# Fitting a nanobody to the strand edge of a GAF domain

An exposed strand offers backbone hydrogen bonds, but water already satisfies them. A binder must replace that water with well-aligned partners while accommodating the greasy and charged side chains nearby. This is the problem posed by a site on a GAF domain-containing protein from Peptostreptococcus.

Target: MFDIKIFDGLSTEEKYASMVMAIRGLVDTDDSVVSKLANASALINAIVGRMNWCGFYLDNGKQLELGPFQGMPACTKINYESGVCGKSFSIKKTLRVDNVHNFEGHIACDAASNSELVIPIIKDGVCKGVLDMDSAEFSRFGELEEKYIGECVKIIEAHVF

Starting nanobody: QVQLQESGGGLVQAGGSLRLSCAASGNTIENYYMGWYRQAPGKERELVASINSDGGTGYADSVKGRFTISRDNAKNTVYLQMNSLKPEDTAVYYCAARKETGDYVRYGGEENYDYWGQGTQVTVSS

A model of the two together, with the target as the first chain:
Amino acid sequence: MFDIKIFDGLSTEEKYASMVMAIRGLVDTDDSVVSKLANASALINAIVGRMNWCGFYLDNGKQLELGPFQGMPACTKINYESGVCGKSFSIKKTLRVDNVHNFEGHIACDAASNSELVIPIIKDGVCKGVLDMDSAEFSRFGELEEKYIGECVKIIEAHVF
Amino acid sequence: QVQLQESGGGLVQAGGSLRLSCAASGNTIENYYMGWYRQAPGKERELVASINSDGGTGYADSVKGRFTISRDNAKNTVYLQMNSLKPEDTAVYYCAARKETGDYVRYGGEENYDYWGQGTQVTVSS
Repeated sequence: MFDIKIFDGLSTEEKYASMVMAIRGLVDTDDSVVSKLANASALINAIVGRMNWCGFYLDNGKQLELGPFQGMPACTKINYESGVCGKSFSIKKTLRVDNVHNFEGHIACDAASNSELVIPIIKDGVCKGVLDMDSAEFSRFGELEEKYIGECVKIIEAHVF
Repeated sequence: QVQLQESGGGLVQAGGSLRLSCAASGNTIENYYMGWYRQAPGKERELVASINSDGGTGYADSVKGRFTISRDNAKNTVYLQMNSLKPEDTAVYYCAARKETGDYVRYGGEENYDYWGQGTQVTVSS
């Protein structure tokens, strides 16, 4: 169904704007949370590119637990406040880490990761989890990624949780 | 709305130390991403060190272990302690600031900084 070729010839910003439009169609449905997040991670991974991991960690009431994702196997559980994901969850802020090796307390679930962007998923003031993105490149994530992937997360907040 | 004034530069012999200060006025810097850049003659301006509002720091490889960035929000000032100075550290050093906005925290140092000081000369003699 989804055809990546519809993005041929678009600038990076145009691709990201189209990603925001497309993700609404994937999550504004009757589908389960698991299905919606599985498709969301797949779309974001496909459009943003040059990432080695893209997925969700969801609050289970005790800690963050691995949700749907794209990439290699990862940590299944993350303590609150631990690592980039735990910190993003706890302070309810997007964390952009241009070099993960400079982040004190980084959890190295994938040794190939060099940069990371983590965006908290917040509904009615309650953090439901995070979207976590990793790249083997240093400084992979910039202001365009923060803006447009942040807009995707707002749509996820509204239609999944 | 933020003005930055560097001080503490000067002439120093190799192996010596200097502490640069960046005094801010016009607004408090406690929610600002702060950085030190340097530019040697004939070279591009390069990031030396950065510090975010959470106290997270970043350093260029060429200065790691020798330079330390710190902030004192009560004095509205950022510092760069430079130890074990080398002739290749000779440059004009600039302080830069960008307000952290919204729900973002960044670790890494490179930014589109909005405010810059006029710079202070550091000269390291061999």

All structures and binding outcomes here are computed predictions, not measurements. Numbering is sequential along each chain, without an antibody scheme, and residues belong to the binder unless marked as the target's. Each candidate is built from and compared with the parent, the best design so far.

At the start, CDR3 residues D103, V105 and Y107 pair their backbones with target T94, R96 and D98. In CDR2, D54 forms a salt bridge with target K87.

## Around the paired strand

Is the G56Y variant predicted to bind worse than the parent?

Result: Yes, worse. G56 in CDR2 has no steady target contact, yet with tyrosine the binder cannot be placed confidently. The contacts do not explain why.

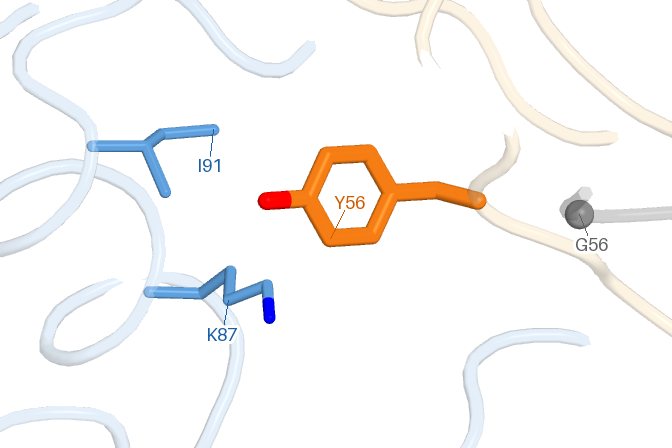
G56Y near target K87 and I91, with the old residue gray, the new orange and the target's residues blue. Only one of the repeated predictions is pictured each time, with dashes for its possible hydrogen bonds; the text counts only contacts that most of the models share.

Does D103Q make for a better or a worse predicted binder?

Result: A worse one. D103 hydrogen-bonds to target T94 through its backbone, which glutamine could also do, but the binding arrangement becomes uncertain. Aspartate's charge or shorter reach may help indirectly.

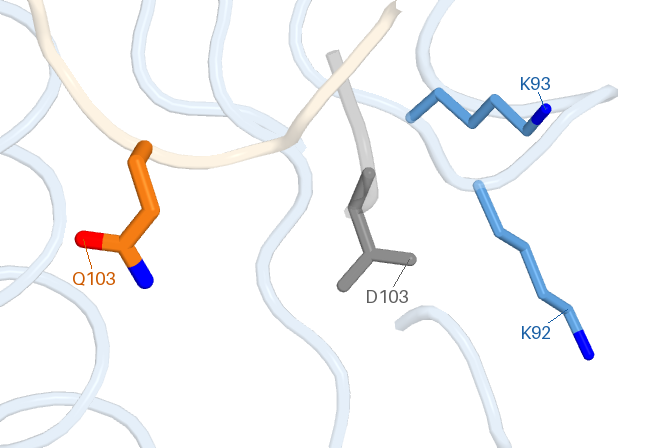
D103Q, overlaid on the parent's pose, near target K92 and K93.

Is predicted binding lost with G109R?

Result: Yes, it declines. This CDR3 glycine makes no lasting contact, and the arginine candidate has no reliable placement, leaving the cause open.

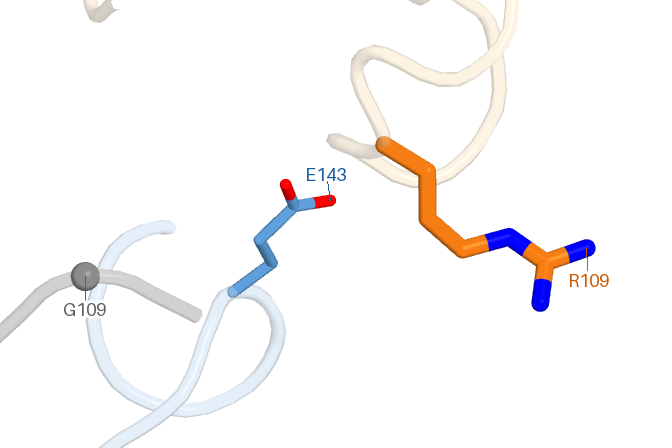
G109R, overlaid on the parent's pose, near target E143.

## CDR2 and the middle of CDR3

Does D54Q+T57P+V105I make the modelled association less stable?

Result: No, it becomes more stable. Q54 trades the salt bridge with target K87 for a hydrogen bond and packing. I105 keeps the backbone bonds to target T94 and R96 and still rests against target K93, though no longer L95. P57, like the threonine before it, makes no steady contact, while R106 gains a salt bridge with target E143. No single change can take the credit, and all three carry forward.

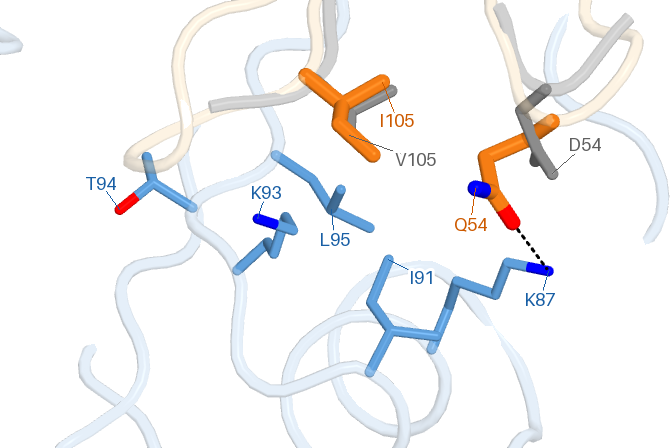
V105I and D54Q with target K87, I91, K93, T94 and L95.

Is G102Q+I105T+Y107K expected to bind worse than the parent?

Result: Yes, far worse. In the parent, G102 grazes target K93, I105 packs against that lysine, and Y107 lies against target V97 and F103. The candidate finds no convincing fit. Lost hydrophobic packing is plausible, but the changes cannot be separated.

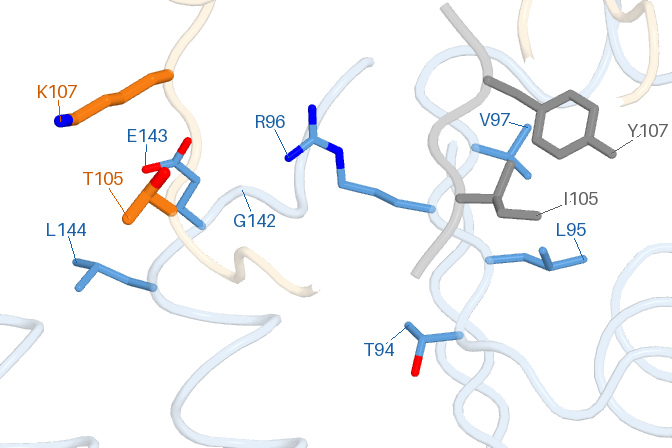
Y107K and I105T, overlaid on the parent's pose, near target T94 through V97 and G142 through L144.

Would you expect M34V+S53A+Y107I to give a better or a worse binder?

Result: A much worse one, by prediction, with no dependable pose. Neither M34 in CDR1 nor S53 in CDR2 steadily touches the target. That makes loss of the Y107 ring the natural suspect, although the other changes could alter loop shape.

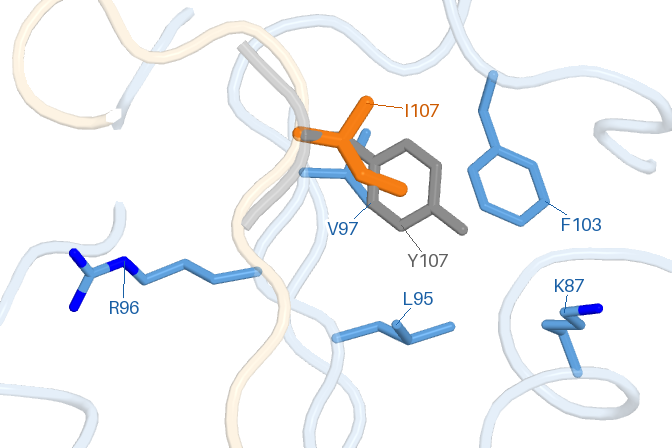
Y107I with target K87, L95, R96, V97 and F103.

Is modelled binding lost with Y107W?

Result: Yes, it declines sharply, and the placement becomes unreliable. Being aromatic is apparently not enough. The larger indole may not fit against target V97 and F103 while the backbone stays paired with target R96 and D98.

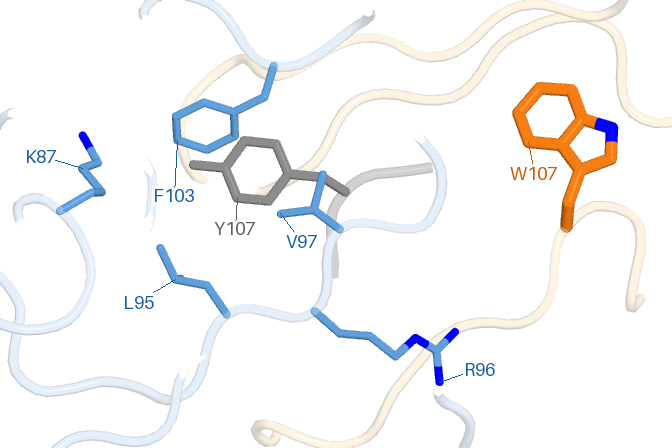
Y107W, overlaid on the parent's pose, near target K87, V97 and F103.

Does G102Y destabilize the predicted complex?

Result: Yes, greatly. Glycine only brushes target K93, and tyrosine yields no trustworthy arrangement. CDR3 may need glycine's small size or backbone freedom as it approaches the strand.

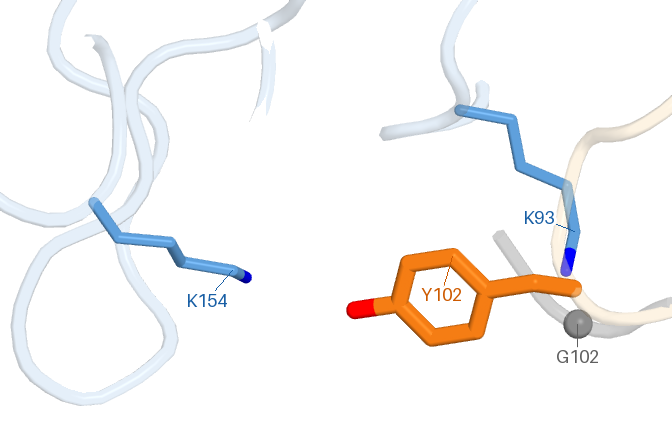
G102Y, overlaid on the parent's pose, near target K93 and K154.

Is I105A computed to bind worse than the parent?

Result: Yes, far worse, with no clear binding mode. Alanine could still form the backbone bonds to target T94 and R96, but it offers little to pack against target K93. A branched side chain may also help hold the loop extended.

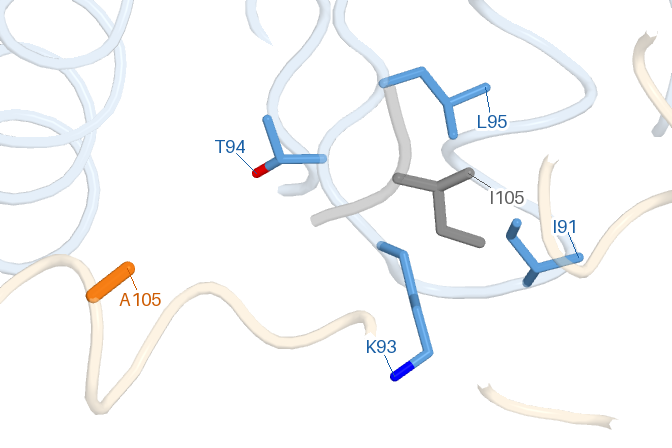
I105A, overlaid on the parent's pose, near target I91, K93, T94 and L95.

## The flanks of the strand

Does Y104T turn this into a better or a worse predicted binder?

Result: A better one. Threonine preserves tyrosine's packing against target T94 and E146 and adds a hydrogen bond to that glutamate. Its short, strand-favoring side chain probably positions the hydroxyl well. R106 loses its salt bridges with target E143 and E146, suggesting that they are dispensable here. Y104T carries forward.

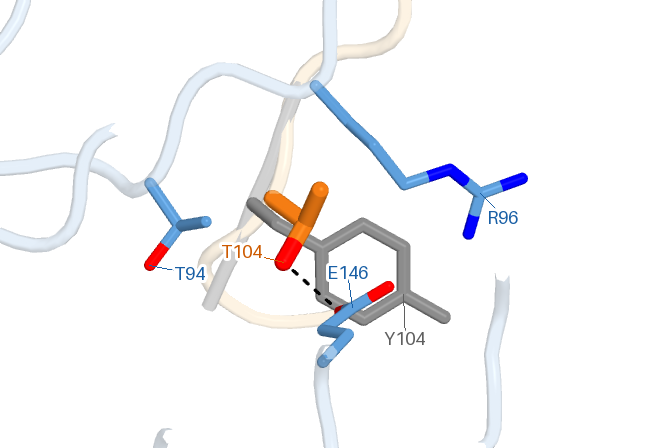
Y104T with target T94, R96 and E146.

Does predicted binding fall with T104K+I105F+G109K?

Result: Yes, steeply, and no credible pose emerges. The changes remove the hydroxyl bonded to target E146, put a ring where isoleucine meets target K93, and add charge near target D98. Lysines might seem suited to those acidic neighbors, but any benefit is outweighed, and the responsible change is not isolated.

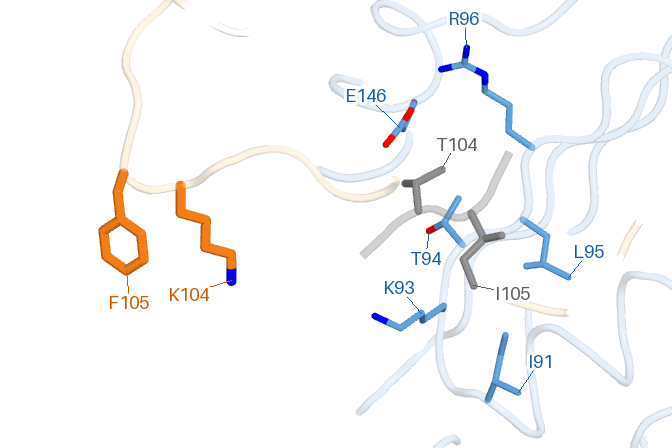
T104K and I105F, overlaid on the parent's pose, near target K93, T94, R96 and E146.

Does N52F make the computed association less stable?

Result: Yes, much less stable. N52 in CDR2 has no persistent target contact, and the phenylalanine candidate cannot be positioned reliably. Disturbed loop shape is possible, but the contacts give no answer.

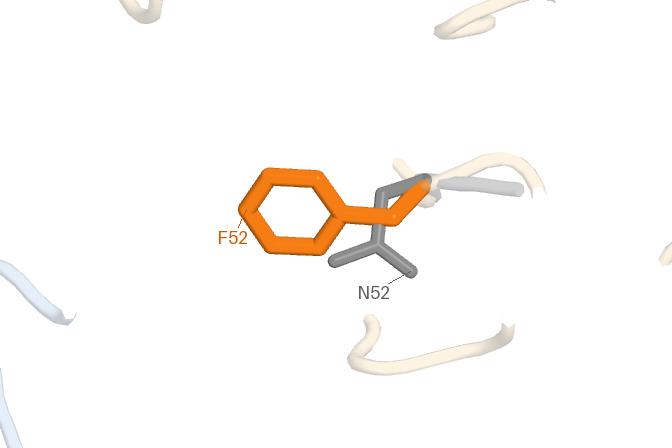
N52F, overlaid on the parent's pose, with no target residue close enough to draw.

Is G109R predicted to bind worse than the present parent?

Result: No, it is better, and the change carries forward. Arginine, like glycine, only skims target D98, so no new contact explains the gain, though loose electrostatic attraction could contribute. The same change hurts the starting design, so its effect depends on the surrounding sequence.

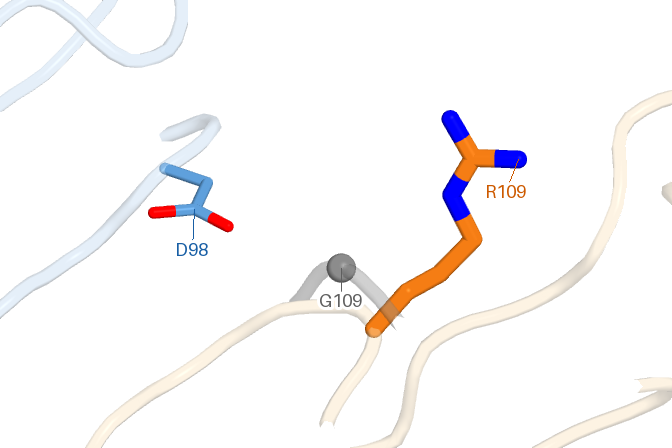
G109R beside target D98.

## Near target F103 and the CDR2 loop

Is the predicted binder better or worse with Y107I alone?

Result: Far worse, with its position uncertain. The parent's tyrosine now covers target L95, V97 and F103. Isoleucine is hydrophobic too, but it probably cannot reproduce the ring's reach and flat face.

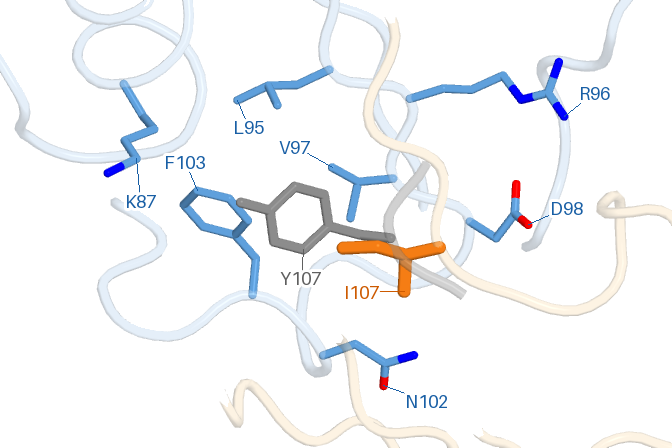
Y107I with target L95, V97, D98 and F103.

Is binding expected to suffer with Q54R+T104I+G108R?

Result: Yes, severely, and the complex is poorly defined. In the parent, Q54 hydrogen-bonds to target K87 and packs against target K87 and I91, T104 bonds to target E146, and G108 lightly touches target D98. Repulsion from the lysine, a lost hydroxyl or a crowded loop could each contribute.

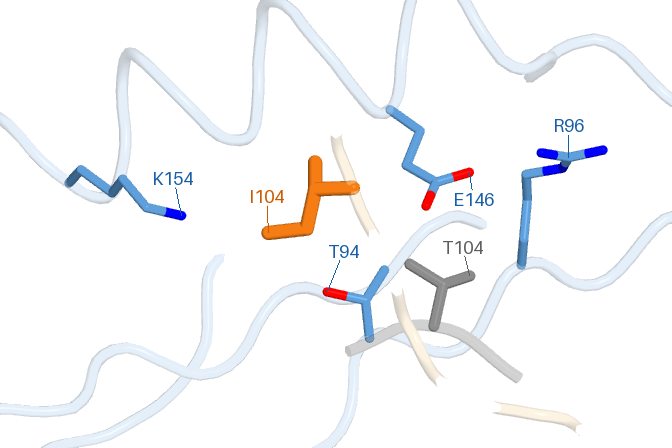
T104I, overlaid on the parent's pose, near target T94, R96, E146 and K154.

Does N52F weaken the modelled association in this parent?

Result: Yes, greatly. Again a residue without steady target contact is replaced and no firm pose remains. The repetition suggests a structural role for N52, or too little room for a ring.

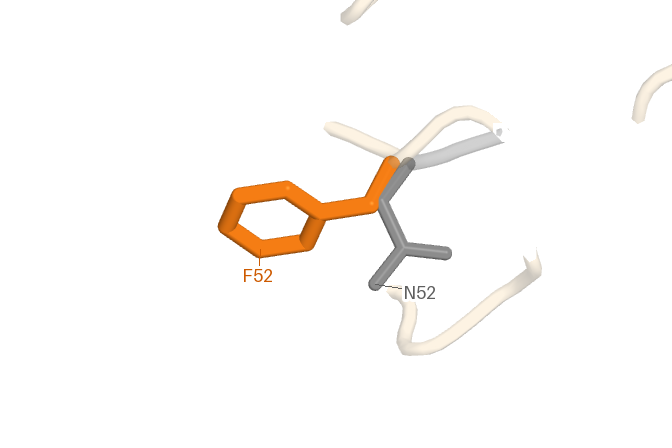
N52F on the parent's pose, with no target residue within drawing range.

Is G56Y a worse predicted binder than this parent?

Result: Yes, worse. Where glycine has no steady contact, tyrosine now hydrogen-bonds to the backbone of target N99 and packs against target N102 and F103. R106 gains packing on target R96, while Q54 loses its packing on target I91. The added contacts may come at the cost of a less favorable CDR2 position.

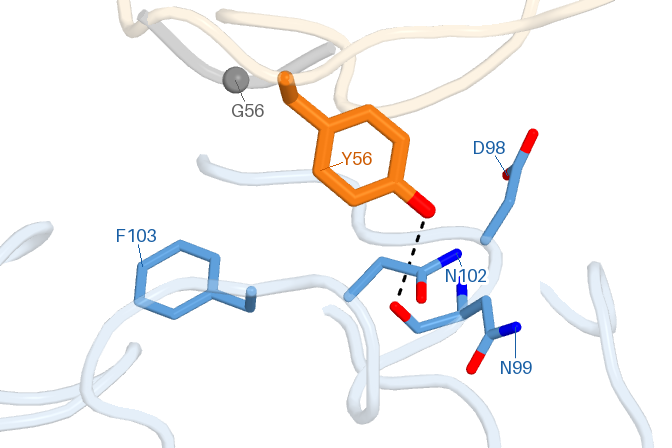
G56Y with target D98, N99, N102 and F103.

Would Y107K alone make a better or a worse binder in the model?

Result: A far worse one, without a convincing placement. Lysine replaces the ring against target L95, V97 and F103 with a flexible, charged chain, which probably suits this nonpolar patch poorly.

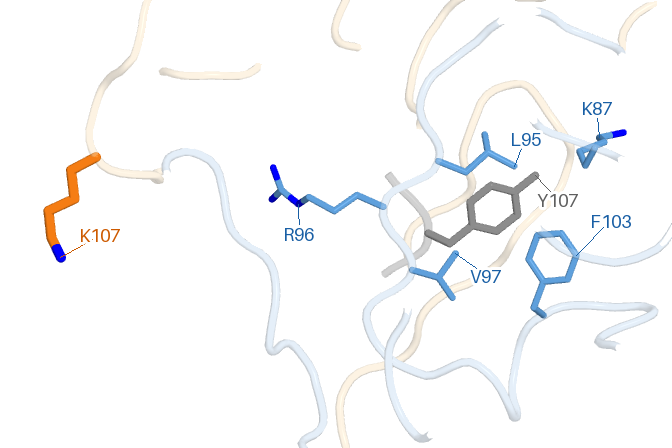
Y107K, overlaid on the parent's pose, near target K87, L95, V97 and F103.

## The whole interface

The best design carries D54Q+T57P+Y104T+V105I+G109R. It is predicted to bind far better than the start, with moderate confidence in the modelled interface.

Final nanobody: QVQLQESGGGLVQAGGSLRLSCAASGNTIENYYMGWYRQAPGKERELVASINSQGGPGYADSVKGRFTISRDNAKNTVYLQMNSLKPEDTAVYYCAARKETGDTIRYGREENYDYWGQGTQVTVSS

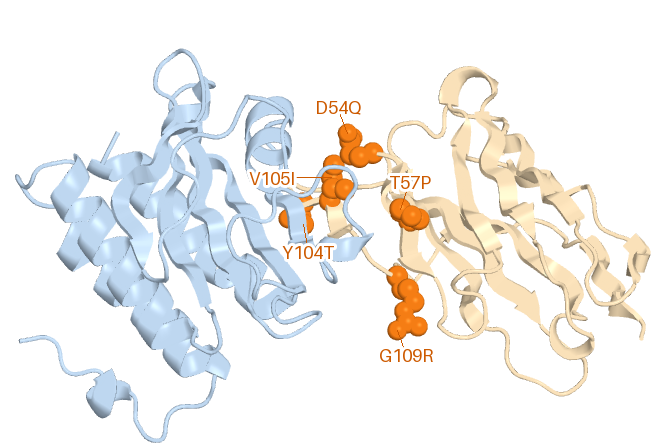
The final complex, with the target pale blue, the binder pale orange and side chains that differ from the start as orange spheres.

The predictions favor a CDR3 whose positions 103, 105 and 107 pair through the backbone with target T94, R96 and D98. Along that stretch they prefer glycine at 102, aspartate at 103, a small hydroxyl-bearing threonine at 104 for target E146, and a branched hydrophobic residue at 105 against target K93. At 107 they favor tyrosine over tryptophan, isoleucine or lysine for covering target L95, V97 and F103.

Glutamine at 54 fits beside target K87 and I91, although its benefit is not separated from those of P57 and I105. Arginine at 109 helps only in the improved background. The predictions argue against trimming 105 to alanine and against bulky rings at 52, 56 or 102, even where a ring adds contacts.